# Substitutions in a minibinder against 3-methyl-2-oxobutanoate hydroxymethyltransferase

The target was bacterial 3-methyl-2-oxobutanoate hydroxymethyltransferase.

Target sequence: MVRFGFIWQNSTMMQERTTPDSIRERKGKKPPLTLLPAYDATFARLLDQAGIDIILVGDTLGQFVQGHDNPLPVTVDDVVYHLRAVNRVTRSALVAGDMPFLSFQTSQEAALRNAGRLIKEGGARAVKIEGGAAFAETVAAMTRAGIPASGISECNPSPHC

Starting binder: MTEKEKLIVQTLKVLRHQALTGEKPKSKKALRILRRFKREVKKGNISEYYYRILIEHGKTIIN

All structures here were generated by a model, and every effect on binding was predicted from them rather than measured.

## Step 1: Position 49

Methionine in place of the binder's Tyr49 ranked higher than the start and became the incumbent, the design to beat. Both side chains, on helix 3, lay against target Phe64, and binder Leu54 gained a contact with target Leu36. Flexible methionine may have fitted the phenyl ring more easily than tyrosine did.

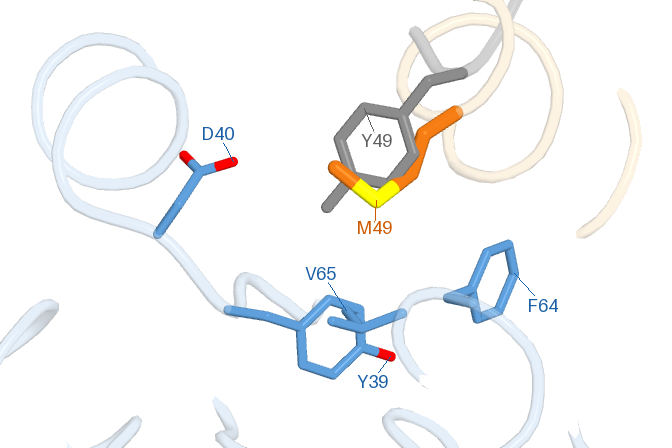
Methionine (orange) in place of Tyr49 (gray), with target Tyr39, Asp40, Phe64 and Val65 in blue. Dashes in these pictures mark polar contacts in a single prediction; a bond that most other predictions lack is treated as absent in the text.

## Step 2: Position 16

Alanine in place of Arg16, on binder helix 1, was predicted to be very harmful and was dropped. Arginine had touched target Gly51 and hydrogen-bonded to its backbone. The variant could not be placed reliably, which suggested that this version of the binder depended on a side chain that reached the target here.

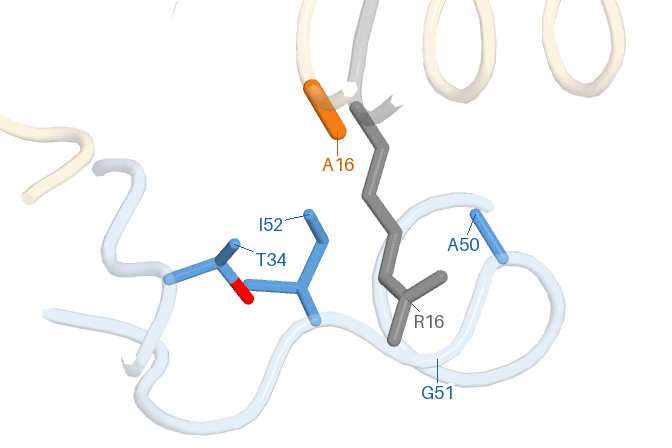
Alanine in place of Arg16, near target Thr34, Gly51 and Ile52.

## Step 3: Position 60

Glutamate in place of Thr60 left the ranking about level, so the incumbent stayed. Threonine, on the binder's strand, had only grazed target Leu35, and glutamate found no lasting partner. Binder Leu54 lost its contact with target Leu36 at no evident cost.

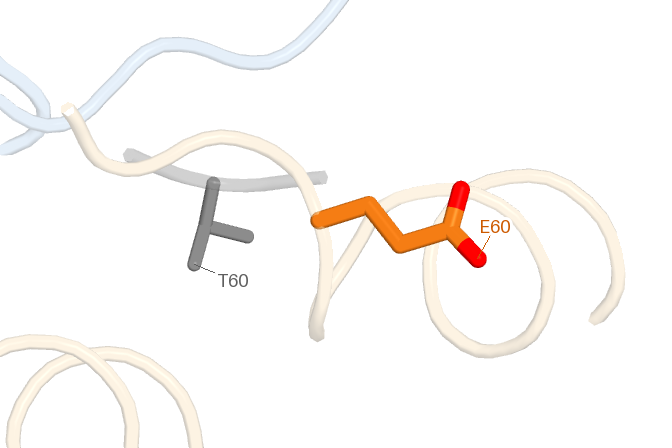
Glutamate in place of Thr60, with the old binder laid onto the new pose and no target residue near enough to draw.

## Step 4: Position 12

With threonine in place of Leu12, the design was more likely to bind, by the model, and took over as incumbent. This helix 1 position kept target Leu47 and Ala50 while trading Leu46 for Ile52. Elsewhere, binder Ile8 reached target Phe43, and binder Tyr50 hydrogen-bonded to target Asp40. The shorter side chain perhaps let both helices settle more snugly.

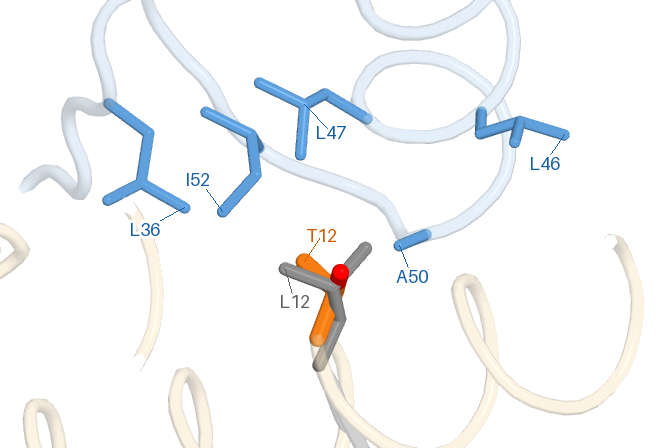
Threonine in place of Leu12, among target Leu46, Leu47, Ala50 and Ile52.

## Step 5: Position 54

Tryptophan in place of Leu54 was predicted to diminish binding sharply and was rejected. Leucine, on helix 3, had rested on target Phe43, whereas tryptophan met Leu36 in a shifted pose. Binder His57 gained target Pro37, and binder Lys59 gained target Glu154 and a backbone hydrogen bond with Leu35. However, binder Ile8, Thr12 and Tyr50 lost target Phe43, Leu47 and Asp40, respectively. The indole was probably too bulky for the earlier arrangement.

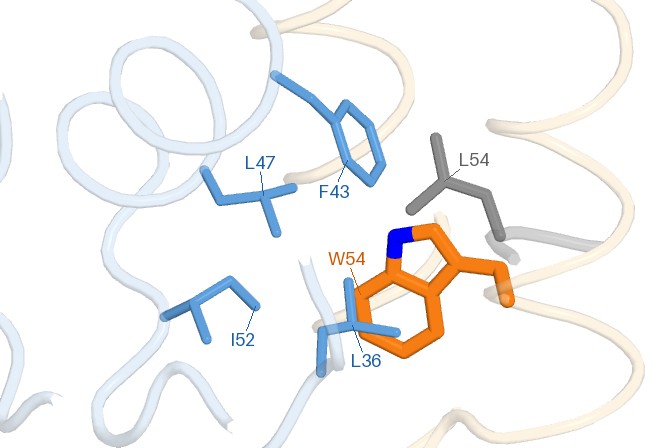
Tryptophan in place of Leu54, with target Leu36, Phe43, Leu47 and Ile52.

## Step 6: Position 1

Glycine in place of Met1 was predicted to be harmless, but was not carried forward. The binder's terminal methionine had merely brushed target Leu46 and Gln49, and glycine held no stable contact, so there was apparently little to lose.

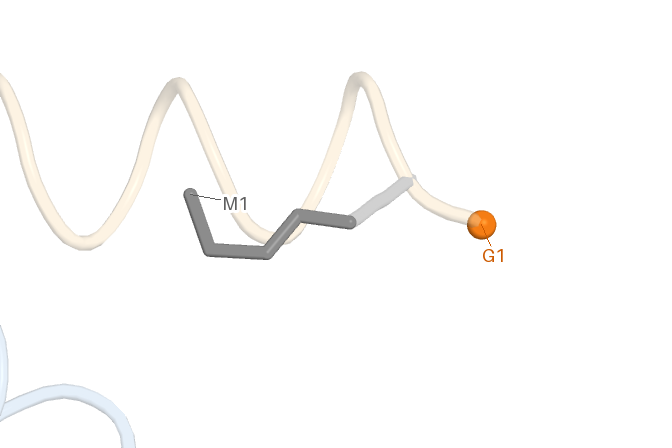
Glycine in place of Met1, with the old binder overlaid on the new pose and no target residue within drawing range.

## Step 7: Position 16

Isoleucine in place of Arg16 ranked alongside the incumbent, which was retained. The hydrogen bond to target Gly51 disappeared, but isoleucine nestled against Ala50, Gly51 and Ile52, while binder Thr12 lost target Ile52. Nonpolar packing may have made up for the missing bond.

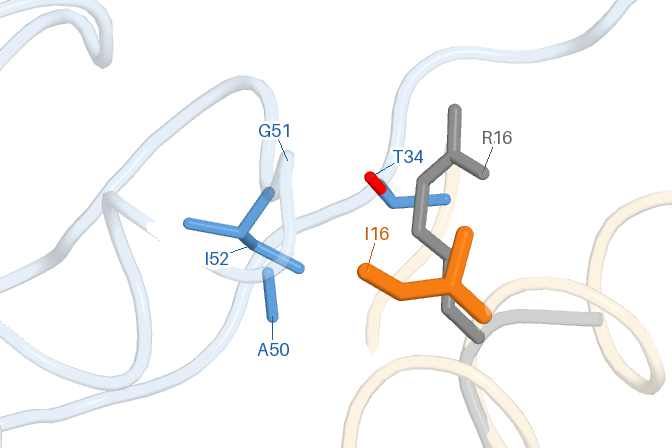
Isoleucine in place of Arg16, beside target Ala50, Gly51 and Ile52.

## Step 8: Positions 5 and 57

Tyrosine in place of Glu5, together with isoleucine in place of His57, ranked far lower, and neither was kept. On helix 1, position 5 gave up a salt bridge to target Arg45, kept Leu46 and added Thr42. On helix 3, position 57 moved from target Phe64 to Leu36. Binder Ile8, Thr12 and Tyr50 lost the same contacts as in step 5. The damage could not be assigned to either substitution alone.

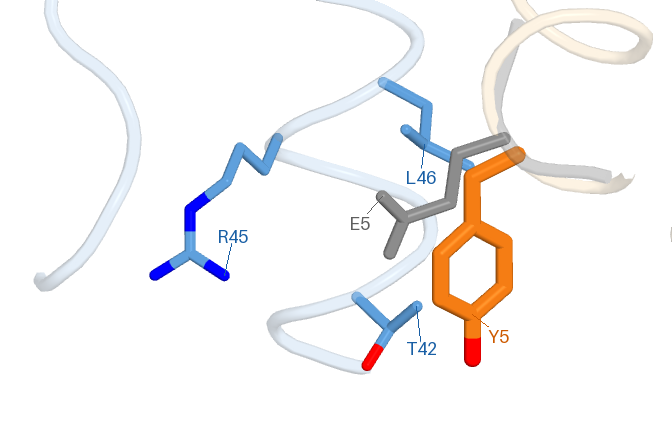
Tyrosine in place of Glu5, with target Thr42, Arg45 and Leu46.

## Step 9: Positions 5 and 54

Tryptophan in place of Glu5 and glutamine in place of Leu54 made the design much less likely to bind, by the model, so the incumbent stood. Glutamate had engaged target Arg45 and Leu46, and leucine had covered target Phe43. No trustworthy pose emerged for the variant. The lost charge pairing, the added bulk or a polar amide on a hydrophobic patch could each have contributed.

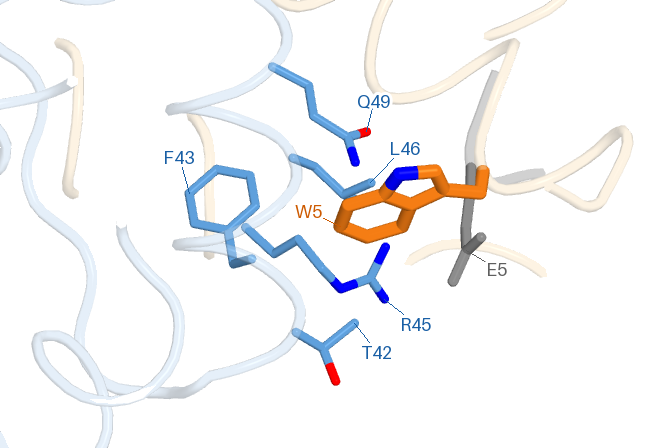
Tryptophan in place of Glu5, laid onto the earlier design's pose near target Thr42, Arg45 and Leu46.

## Step 10: Position 63

Predicted binding hardly moved with glutamine in place of Asn63, and asparagine stayed. The binder's last residue switched from target Lys27 to Pro32. These similar amides seemed interchangeable at the end of the chain.

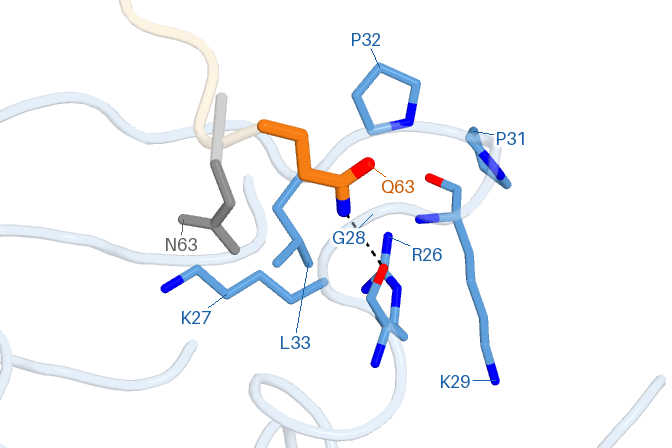
Glutamine in place of Asn63, near target Lys27, Gly28 and Pro32.

## Step 11: Positions 59 and 61

Valine in place of both Lys59 and Ile61 was predicted to boost binding, giving a new incumbent. Loop position 59 left target Asn156 for Thr34 and Leu36, and strand position 61 left target Leu35 and Ile152 for Pro32. Binder Arg16 also gained target Thr34, and binder His57 gained target Pro37. Valine favors extended backbones, so the pair may have aligned this segment better with the target's strand, though neither was tested alone.

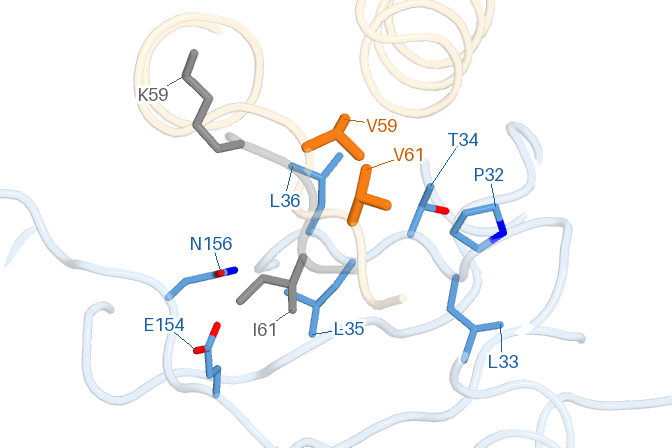
Valine in place of Lys59 and Ile61, along target Pro32 to Leu36.

## Step 12: Position 13

Valine in place of Lys13 was neutral in the prediction and was not adopted. Either side chain on helix 1 touched target Ala50, a contact that apparently needed neither lysine's length nor its charge.

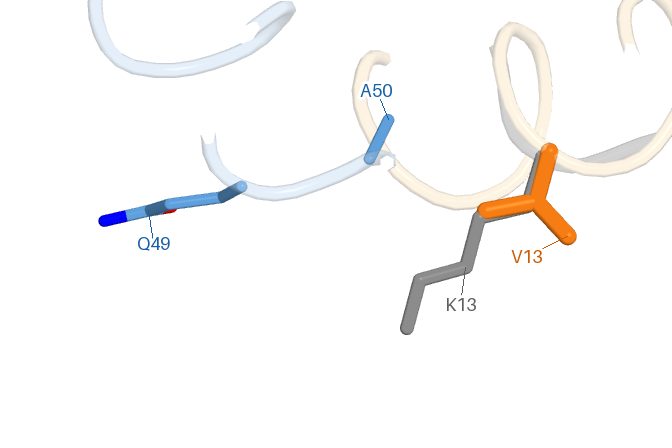
Valine in place of Lys13, beside target Gln49 and Ala50.

## Step 13: Position 16

Asparagine in place of Arg16 ranked about the same, leaving the incumbent unchanged. It preserved the packing with target Thr34 and Ile52 and hydrogen-bonded to Thr34 instead of the Gly51 backbone, plausibly an even trade. Binder Ile62 meanwhile slid from the target's Leu35 to Leu33 and Ile152.

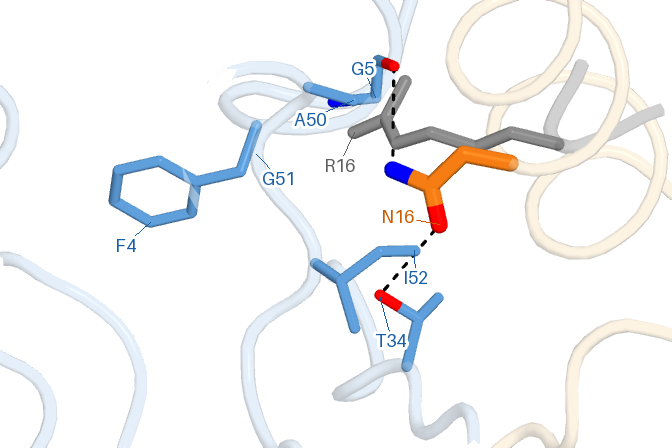
Asparagine in place of Arg16, with target Thr34, Gly51 and Ile52.

## Step 14: Positions 49 and 53

Leucine in place of Met49 plus valine in place of Ile53 was predicted to be harmless, without displacing the incumbent. Leucine still leaned on target Phe64, and valine kept target Pro37, Phe43 and Phe64 but lost Tyr39. This face of helix 3 seemed to tolerate modest changes in aliphatic shape.

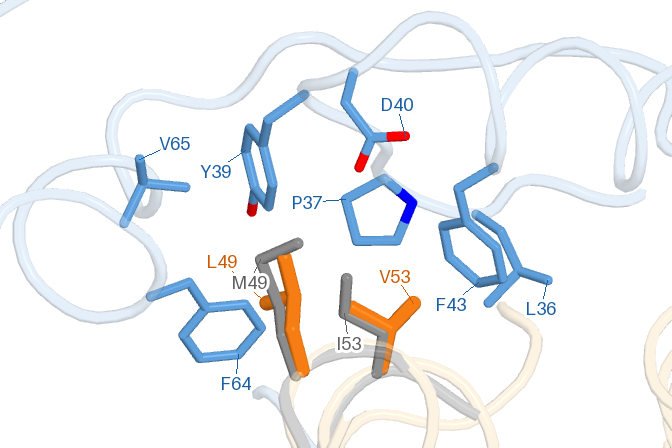
Leucine in place of Met49 and valine in place of Ile53, with target Pro37, Tyr39, Phe43 and Phe64.

## Step 15: Positions 8 and 53

With valine in place of Ile8 and methionine in place of Ile53, the design was about as likely to bind, by the model, and both were set aside. Position 8 kept target Leu46 but lost Phe43, while position 53 lost only target Tyr39. Binder Val9 gained target Gln49, and binder Thr12 and Tyr50 lost target Leu47 and Asp40. The similar losses in steps 5 and 8 therefore probably did not explain those drops on their own.

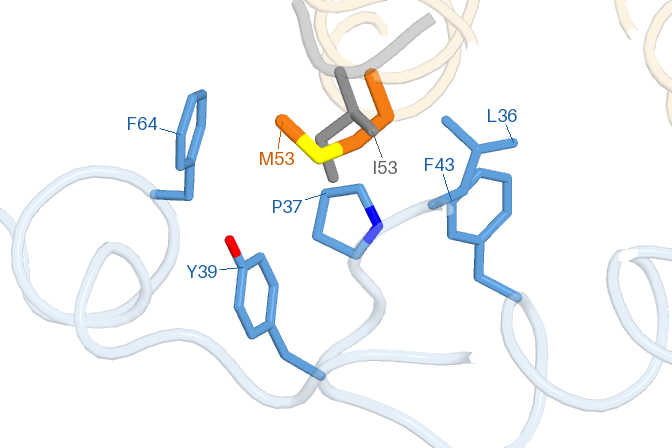
Methionine in place of Ile53, among target Pro37, Tyr39, Phe43 and Phe64.

## Step 16: Position 60

The ranking held steady with isoleucine in place of Thr60, so threonine remained. In this background, both residues lay against target Leu35 and shared a backbone hydrogen bond with it. Both are beta-branched, which likely suited the strand pairing.

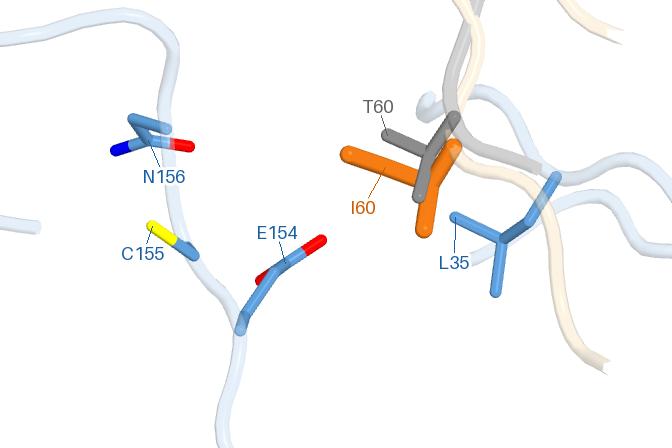
Isoleucine in place of Thr60, near target Leu35, Glu154 and Asn156.

## Step 17: Positions 20 and 62

Arginine in place of Leu20 and leucine in place of Ile62 had no clear predicted effect and were not kept. On helix 1, arginine retained target Pro32 and Thr34 and added Pro31, but approached the like-charged Arg26. Position 62 kept its backbone bond to target Leu33 while its side chain moved from Leu35 to Leu33 and Ile152. Binder Arg16 added packing with target Gly51. Gains and repulsion may have cancelled out.

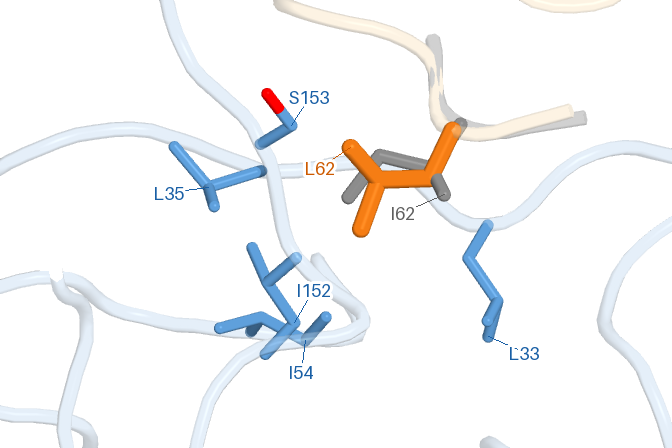
Leucine in place of Ile62, with target Leu33, Leu35 and Ile152.

## Step 18: Position 16

Alanine in place of Arg16 was predicted to be harmless this time, and the incumbent was retained. Alanine only skimmed target Thr34 and Ile52 and lost the hydrogen bond to Gly51, while binder Val9 picked up target Gln49. The contrast with step 2 suggested that the substitutions adopted since had made arginine dispensable.

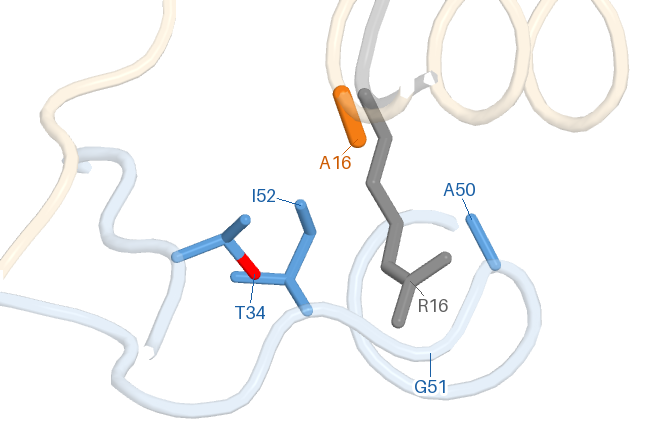
Alanine in place of Arg16, beside target Thr34, Gly51 and Ile52.

## What the predictions favored

The best design came from step 11 and ranked far higher than the start. It carried threonine in place of Leu12, methionine in place of Tyr49, and valine in place of Lys59 and Ile61.

Final binder: MTEKEKLIVQTTKVLRHQALTGEKPKSKKALRILRRFKREVKKGNISEMYYRILIEHGVTVIN

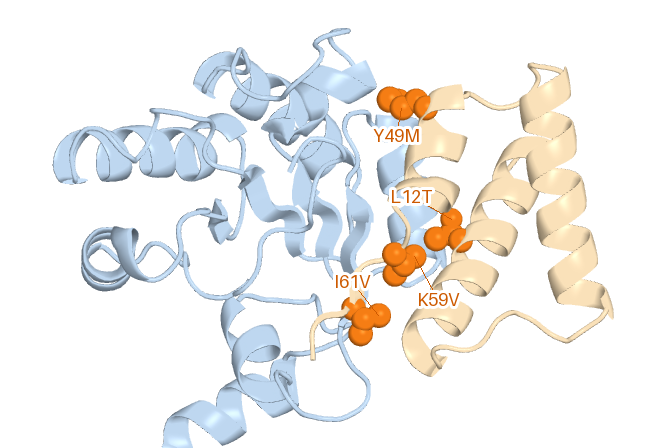
The final complex, with the target pale blue, the binder pale orange and the side chains that differ from the start as orange spheres.

The predictions favored a largely nonpolar interface in three parts. On binder helix 1, Ile8, Val9 and a compact Thr12 covered the target helix from Phe43 to Ala50. On helix 3, medium-sized nonpolar side chains at 49, 53 and 54 met target Pro37, Phe43 and Phe64. At the binder's end, valines at 59 and 61 were favored as a pair, while positions 60 and 62 bonded through their backbones to target Leu35 and Leu33.

Binder positions 1, 13 and 63 tolerated the substitutions tried, as did 16 in the later designs. The predictions argued against alanine at 16 before the rest of the interface had improved, and against tryptophan at 54. They also disfavored an aromatic residue at 5 combined with either isoleucine at 57 or glutamine at 54, leaving Glu5, Leu54 and His57 as the safer choices.